Side chain replacements in a nanobody against elongation factor 1-beta

The surface covered by this nanobody was a patch of strands and neighboring loops on elongation factor 1-beta from a Euryarchaeota archaeon, mixing hydrophobic side chains with charged ones. All structures and binding outcomes here came from computation, and none was measured.

Target sequence: MGTVSVIYRVLPQDVETNIETIMEEIKKAVPSDVTLRGMQVKDVAFGLKEVLVAVLMKDEGGKADEVEKKLSTISGVGSVDVLDITLV

Starting nanobody, numbered sequentially along the chain: EVQLQASGGGLVQAGGSLRLSCAASRSISSFFAMGWYRQAPGKQRELVASIFRGGITNYPDSVKGRFAISRDNAENTVYLQMNSLKPEDTAVYYCNTLSSSGGEFWGQGTQVTVSS

This is the structural model for those sequences.
Amino acid sequence: MGTVSVIYRVLPQDVETNIETIMEEIKKAVPSDVTLRGMQVKDVAFGLKEVLVAVLMKDEGGKADEVEKKLSTISGVGSVDVLDITLV
Amino acid sequence: EVQLQASGGGLVQAGGSLRLSCAASRSISSFFAMGWYRQAPGKQRELVASIFRGGITNYPDSVKGRFAISRDNAENTVYLQMNSLKPEDTAVYYCNTLSSSGGEFWGQGTQVTVSS
């Protein structure tokens, strides 16, 4: 079985959280066996910005949840959601 | 599902004050963020105040110093205190929330009209 593409939505905890710092921490948090395809910053609500994080990983049970958990532990992150999982 | 009930709008003279209330159908302590937007006729909806779970607030320059958002977790209610009101504050005011899972919920609007 092949590779999955996953898109995460990462929200900072408030407007005082530096989005660039969050992005640098995301790069560090992605495991070495997961490929970071890119990140995109978008405006959302309440004056917040979000980071959409695109990754590639092996289609292994629980891997997407493991990455989601790692992203959720980043200081200043308020929310992480999985927006899409696609076999590629 | 969350239901939000906004109230407290009305007609007020310039320089006056109003307090808007937004009552939630469930505990607000679990919401990631809560806030108020307004929309005047022919204009896009704009943020006027937000409050995050940790207590940080945010205001655009147009209302900073005049408006204050607060919450009462025991009453499941978010408030917007509006002081020194100006005719340009005339709009329909909406409260909304962002859940920790990323879902957004909106209340019905309450009209605020500020006469000169």
């Amino acid at each position: 079985m092949g590779t999955v593409s996953v898109i995460y939505r990462v929200l900072p905890q408030d407007v005082e959280t530096n989005i660039e710092t969050i992005m640098e921490e995301i790069k560090k948090a992605v495991p070495s066996d997961v490929t970071l395809r890119g990140m995109q910053v978008k405006d959302v609500a309440f004056g917040l910005k979000e980071v959409l994080v695109a990754v590639l990983m092996k289609d292994e049970g629980g891997k997407a949840d493991e990455v989601e958990k790692k992203l959720s532990t980043i200081s200043g992150v308020g929310s992480v959601d999985v927006l899409d999982i696609t076999l590629v | 599902e969350v239901q939000l009930q906004a109230s407290g709008g009305g007609l007020v003279q310039a320089g006056g004050s109003l307090r808007l209330s937004c009552a939630a159908s469930r505990s607000i302590s679990s919401f990631f963020a809560m806030g108020w937007y307004r929309q005047a006729p022919g204009k896009q909806r704009e943020l006027v105040a937000s409050i995050f779970r940790g207590g940080i607030t945010n205001y655009p320059d147009s209302v900073k110093g005049r408006f204050a958002i607060s919450r009462d977790n025991a009453e499941n209610t978010v408030y917007l205190q509006m002081n020194s009101l100006k005719p340009e504050d005339t709009a329909v005011y909406y409260c909304n929330t962002l859940s920790s899972s990323g879902g957004e919920f909106w209340g019905q609007g309450t009209q605020v009209t500020v006469s000169s």

At the start, the target's Phe46 lay against binder residues Ala33, Leu47, Ser50, Phe52, Asn96 and Leu98, while the binder's Tyr37, Ser50 and Asn58 hydrogen bonded to its backbone. CDR2 also covered the target loop from Asp14 to Glu16, and CDR1 reached the target's Leu11 and Gly78. Each mutant was built on the current lead and compared with it.

Under I56L, predicted binding was about the same. Ile56 in CDR2 had rested against the target's Asp14 and Glu16. Leucine offers the same bulk with different branching, but the mutant could not be placed reliably, so its contacts were unknown. The starting design remained the lead.

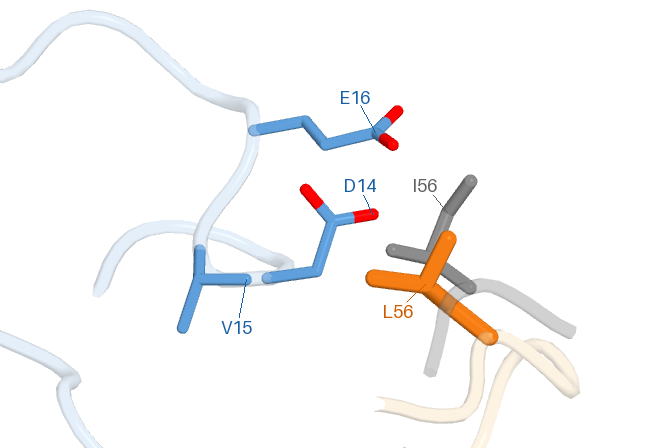
I56L near target Asp14, Val15 and Glu16, with the old side chain gray, the new one orange and target residues blue. Throughout, dashed lines are the polar contacts of just the one model drawn; the text follows the consensus of the predictions, so the two can differ.

G35F/G102Q made the binder worse in the predictions and was discarded. Gly35 in CDR1 had only grazed the target's Phe46, as Gly102 in CDR3 had its Arg9 and Asp81. No dependable pose emerged. Either new side chain may have lacked room where glycine had been.

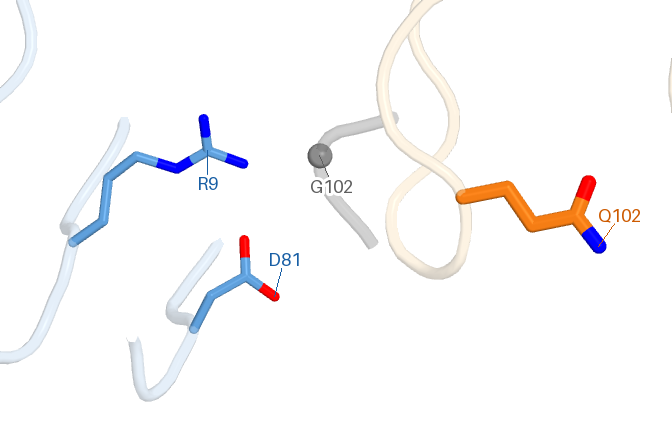
G102Q laid onto the earlier design's pose, near target Arg9 and Asp81.

The F32L/G102A form was predicted to grip more tightly and became the current lead. Phe32 in CDR1 had contacted the target's Leu11, Pro12, Gln13, Leu48 and Gly78, whereas the smaller Leu32 kept Leu11, Gln13 and Gly78. Ala102 made no lasting contact, but the binder's Tyr37 now also leaned on Phe46. Perhaps the binder seated better, though neither replacement could be credited alone.

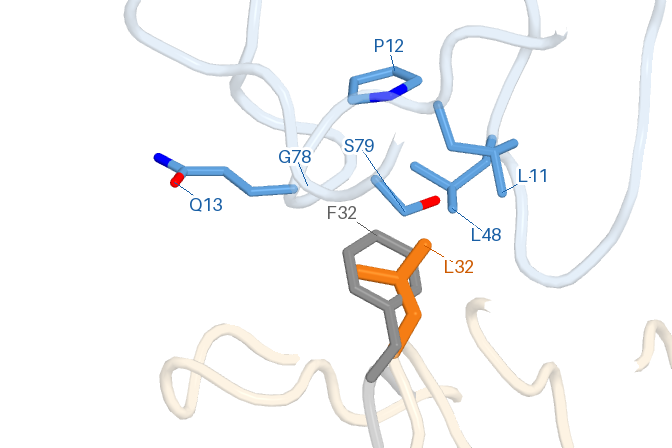
F32L among target Leu11, Pro12, Gln13, Leu48, Gly78 and Ser79.

Predicted binding dropped with S50D/L98Y, which was not kept. Ser50 in CDR2 had touched Phe46 and bonded to its backbone, and Leu98 in CDR3 had lain against the target's Val44 and Phe46. The new pose was uncertain. A charge beside the phenyl ring could have been costly, as could a bulkier residue at 98.

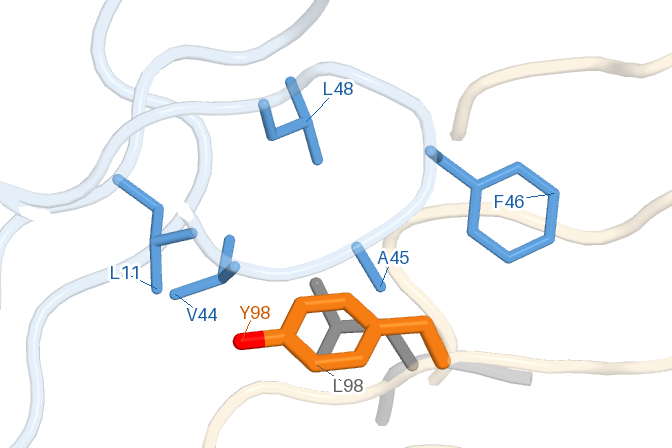
L98Y near target Leu11, Val44, Ala45, Phe46 and Leu48.

Under L98I/S100Y, the modelled interaction was strongly disfavored, and the lead stood. Leu98 had covered Val44 and Phe46, while Ser100 in CDR3 had a backbone hydrogen bond to the target's Arg9. With no trustworthy pose, I could only suspect isoleucine's branching near the backbone or tyrosine's size.

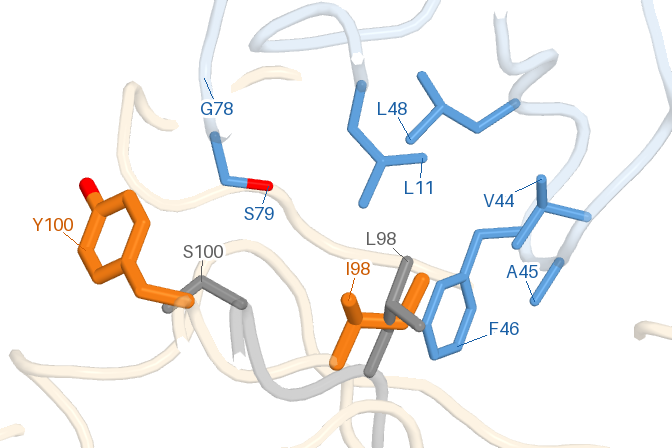
L98I/S100Y near target Leu11, Val44, Phe46, Gly78 and Ser79.

S50N/S100M made predicted binding far worse and was set aside. Both serines had taken part in hydrogen bonds, Ser50 with the Phe46 backbone and Ser100 with Arg9, and the mutant found no settled pose. Like aspartate, asparagine may have been too large and polar for position 50, although methionine could equally have been responsible.

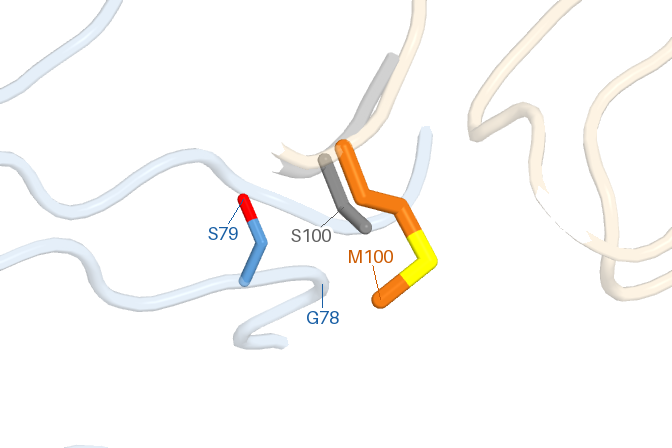
S100M beside target Gly78 and Ser79.

The F52W/S101L form was expected to hold far less tightly and was dropped. Phe52 in CDR2 had sat among the target's Asp14, Val15, Phe46 and Leu48, while Ser101 in CDR3 only brushed Asp81. The pose became unreliable. Tryptophan may have overfilled its site, or leucine may have been a poor neighbor for the acid.

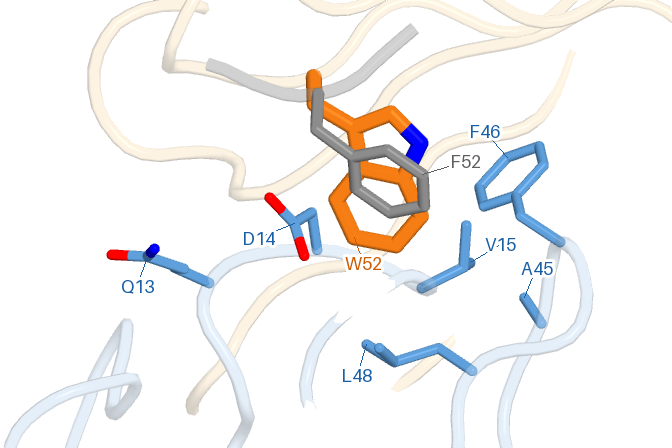
F52W among target Asp14, Val15, Phe46 and Leu48.

Predicted binding rose when I56L was tried again, now alongside Leu32 and Ala102, and this became the current lead. Leu56 met Asp14 and Glu16 just as isoleucine had, so the contacts did not explain the gain. Given its earlier neutral result, the benefit may have depended on the rest of the binder.

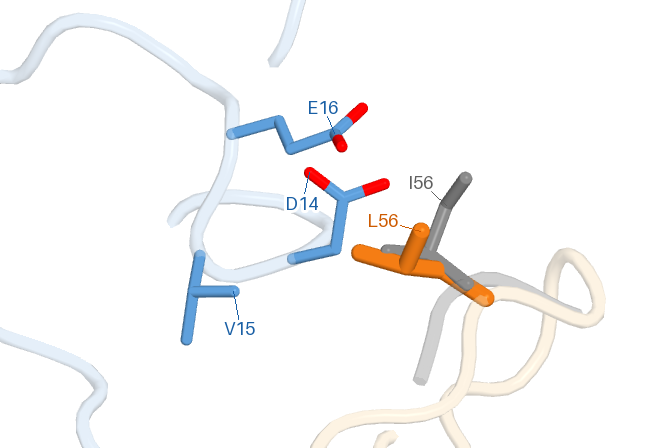
I56L beside target Asp14, Val15 and Glu16.

Under S100R/S101T, the computed interaction was disfavored, leaving the lead unchanged. In that lead the serines only skimmed the target's polar patch of Arg9, Ser79 and Asp81. Arg100 made a backbone hydrogen bond to Ser79, Thr101 made one to Arg9, and Ala102 reached Arg9, but the binder's Leu32 lost a contact it had by then made with Leu48. Added hydrogen bonds were evidently no guarantee of improvement.

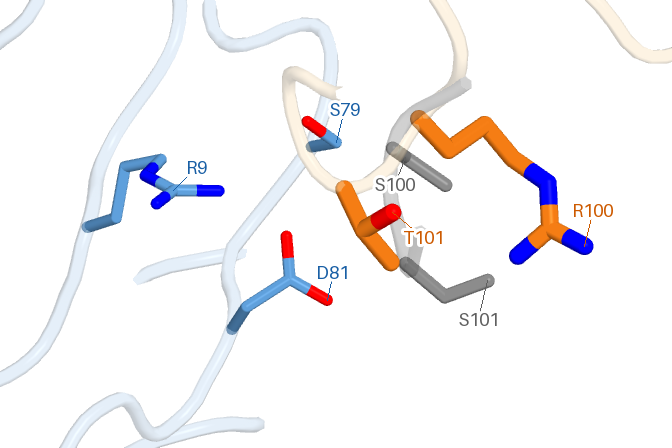
S100R/S101T facing target Arg9, Ser79 and Asp81.

M34V/S50P made the binder better in the predictions and was carried forward. Val34 in CDR1 stayed at the fringe of Phe46, like the methionine before it. Ser50 had by now lost its hydrogen bond, and Pro50 took over its contact with Phe46, where a compact nonpolar ring plausibly fitted well. The binder also gained a Ser100 backbone bond to Ser79 and an Ala102 contact with Arg9. The replacements were never tested separately.

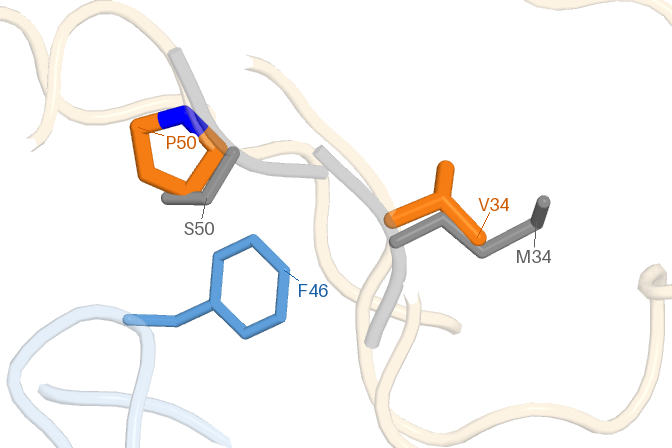
M34V/S50P around target Phe46.

The S100R/S101K form was predicted to grip less tightly and was not retained. Arg100 traded serine's backbone bond to Ser79 for one to Arg9, while still touching Ser79. Lys101 also bonded to Arg9 through its backbone, where serine had hardly reached. The binder's Arg53 lost its hydrogen bond to the Gly78 backbone, and Ala102 left Arg9. Extra positive charge near the target's arginine may have hurt.

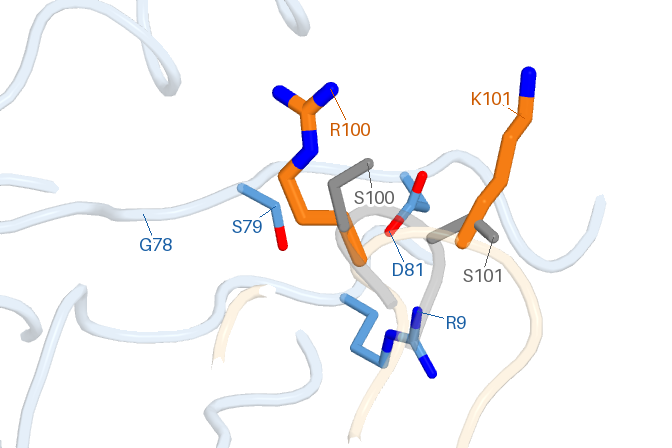
S100R/S101K near target Arg9, Gly78, Ser79 and Asp81.

Predicted binding fell sharply with L32Y/L98I, so the lead stayed. Leu32 had rested on Leu11 and Gly78, and Leu98 on Val44 and Phe46. No credible pose remained. Tyrosine restored aromatic bulk at 32, and isoleucine again changed the shape at 98; either might have spoiled the fit.

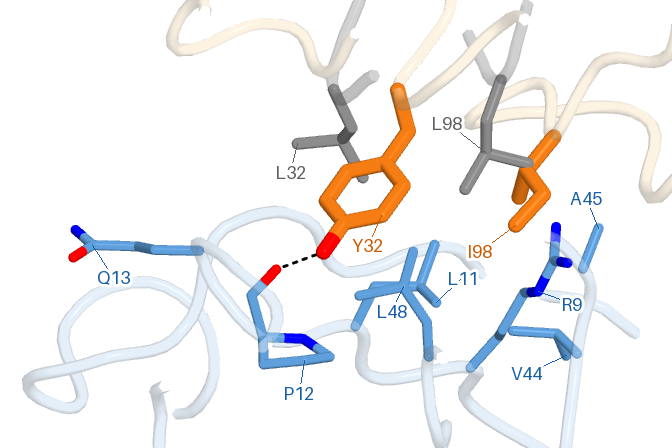
L32Y/L98I near target Leu11, Pro12, Gln13, Val44 and Leu48.

Under L98Y/S100T, the modelled interaction was heavily disfavored, and the mutant was discarded. Without a firm pose, neither the Leu98 contacts with Val44 and Phe46 nor the Ser100 bond to Ser79 could be traced. Repeated losses suggested that position 98 suited leucine's shape, though it had always changed together with another residue.

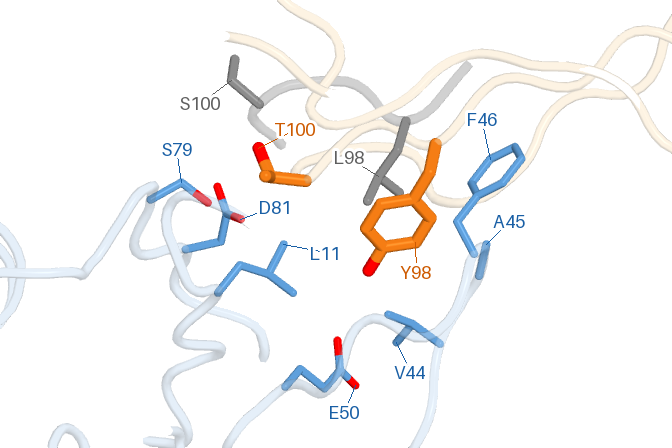
L98Y/S100T near target Val44, Phe46, Ser79 and Asp81.

G35T/F52L made predicted binding much worse and went no further. Gly35 had been at the edge of Phe46, and Phe52 had spanned Asp14, Val15, Phe46 and Leu48. The mutant's placement was unclear. Leucine may have underfilled the aromatic site, or position 35 may have had no room for a side chain.

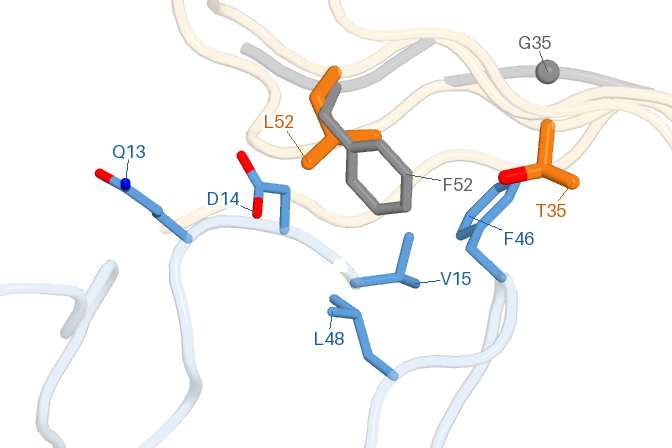
G35T/F52L laid onto the earlier design's pose, near target Asp14, Val15, Phe46 and Leu48.

The A33S form was predicted to grip far less tightly and was rejected. This CDR1 residue contacted Phe46 before and after, but the Ser100 backbone bond moved from Ser79 to Arg9, and Ala102 lost Arg9. Here a single replacement was responsible. A likely reason was the cost of burying a hydroxyl against the phenyl ring.

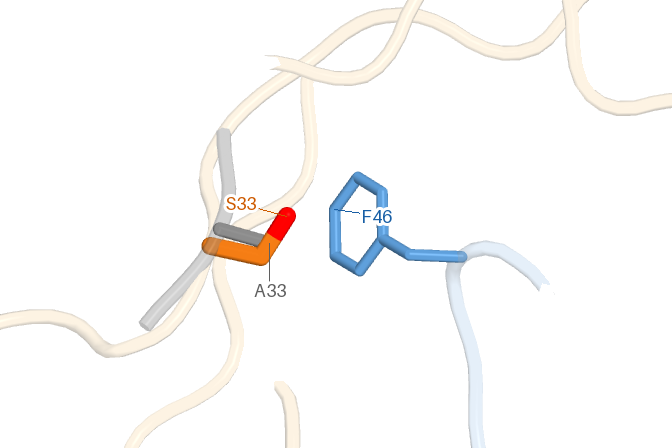
A33S against target Phe46.

Predicted binding rose with F52Y/L56M, which became the current lead. Tyr52 kept phenylalanine's contacts with Asp14, Val15 and Leu48, and exchanged packing against Phe46 for a hydrogen bond to its backbone. The longer, flexible Met56 added Val15 to leucine's Asp14 and Glu16, while Pro50 lost touch with Phe46. Either the new bond or the wider loop coverage could have helped.

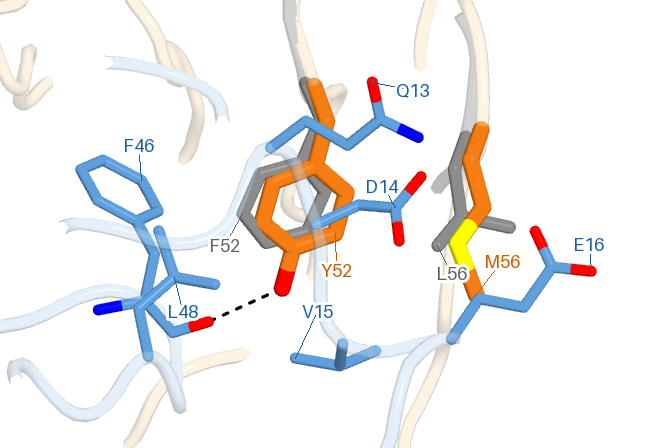
F52Y/L56M near target Asp14, Val15, Glu16, Phe46 and Leu48.

That design was the best overall, carrying F32L/M34V/S50P/F52Y/I56M/G102A. It was predicted to bind far better than the start, with moderate confidence in the modelled interface.

Final nanobody: EVQLQASGGGLVQAGGSLRLSCAASRSISSFLAVGWYRQAPGKQRELVAPIYRGGMTNYPDSVKGRFAISRDNAENTVYLQMNSLKPEDTAVYYCNTLSSSAGEFWGQGTQVTVSS

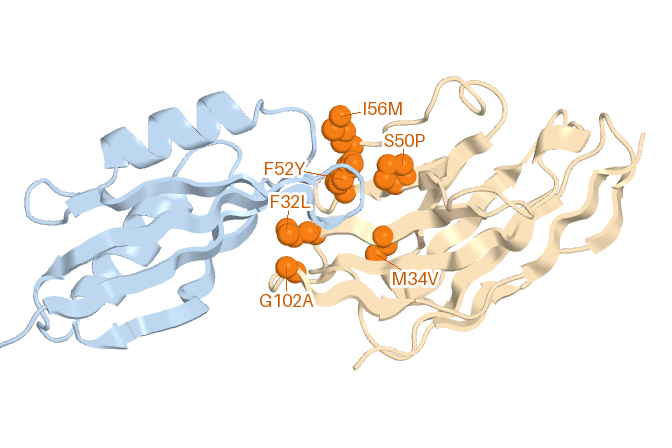
The final complex, with the target pale blue, the binder pale orange and side chains that differ from the start as orange spheres.

Overall, the predictions favored a close, largely nonpolar enclosure for the target's Phe46, built from binder Ala33, Tyr37, Leu47, Asn96 and Leu98, with Tyr37 and Tyr52 bonding to its backbone. They favored a single aromatic ring at binder position 52 and methionine at 56 over the Asp14 to Glu16 loop, leucine at 32 against Leu11 and Gly78, and proline at 50. Arg53 bonded to the Gly78 backbone, while small residues at 100 to 102 met Arg9 and Ser79, largely through their own backbone.

The clearest thing to avoid was a hydroxyl at binder position 33. On the weaker evidence of paired replacements, the predictions also disfavored side chains at 35, tyrosine at 32, aspartate or asparagine at 50, tryptophan or leucine at 52, isoleucine or tyrosine at 98, and larger or positively charged residues at 100 and 101.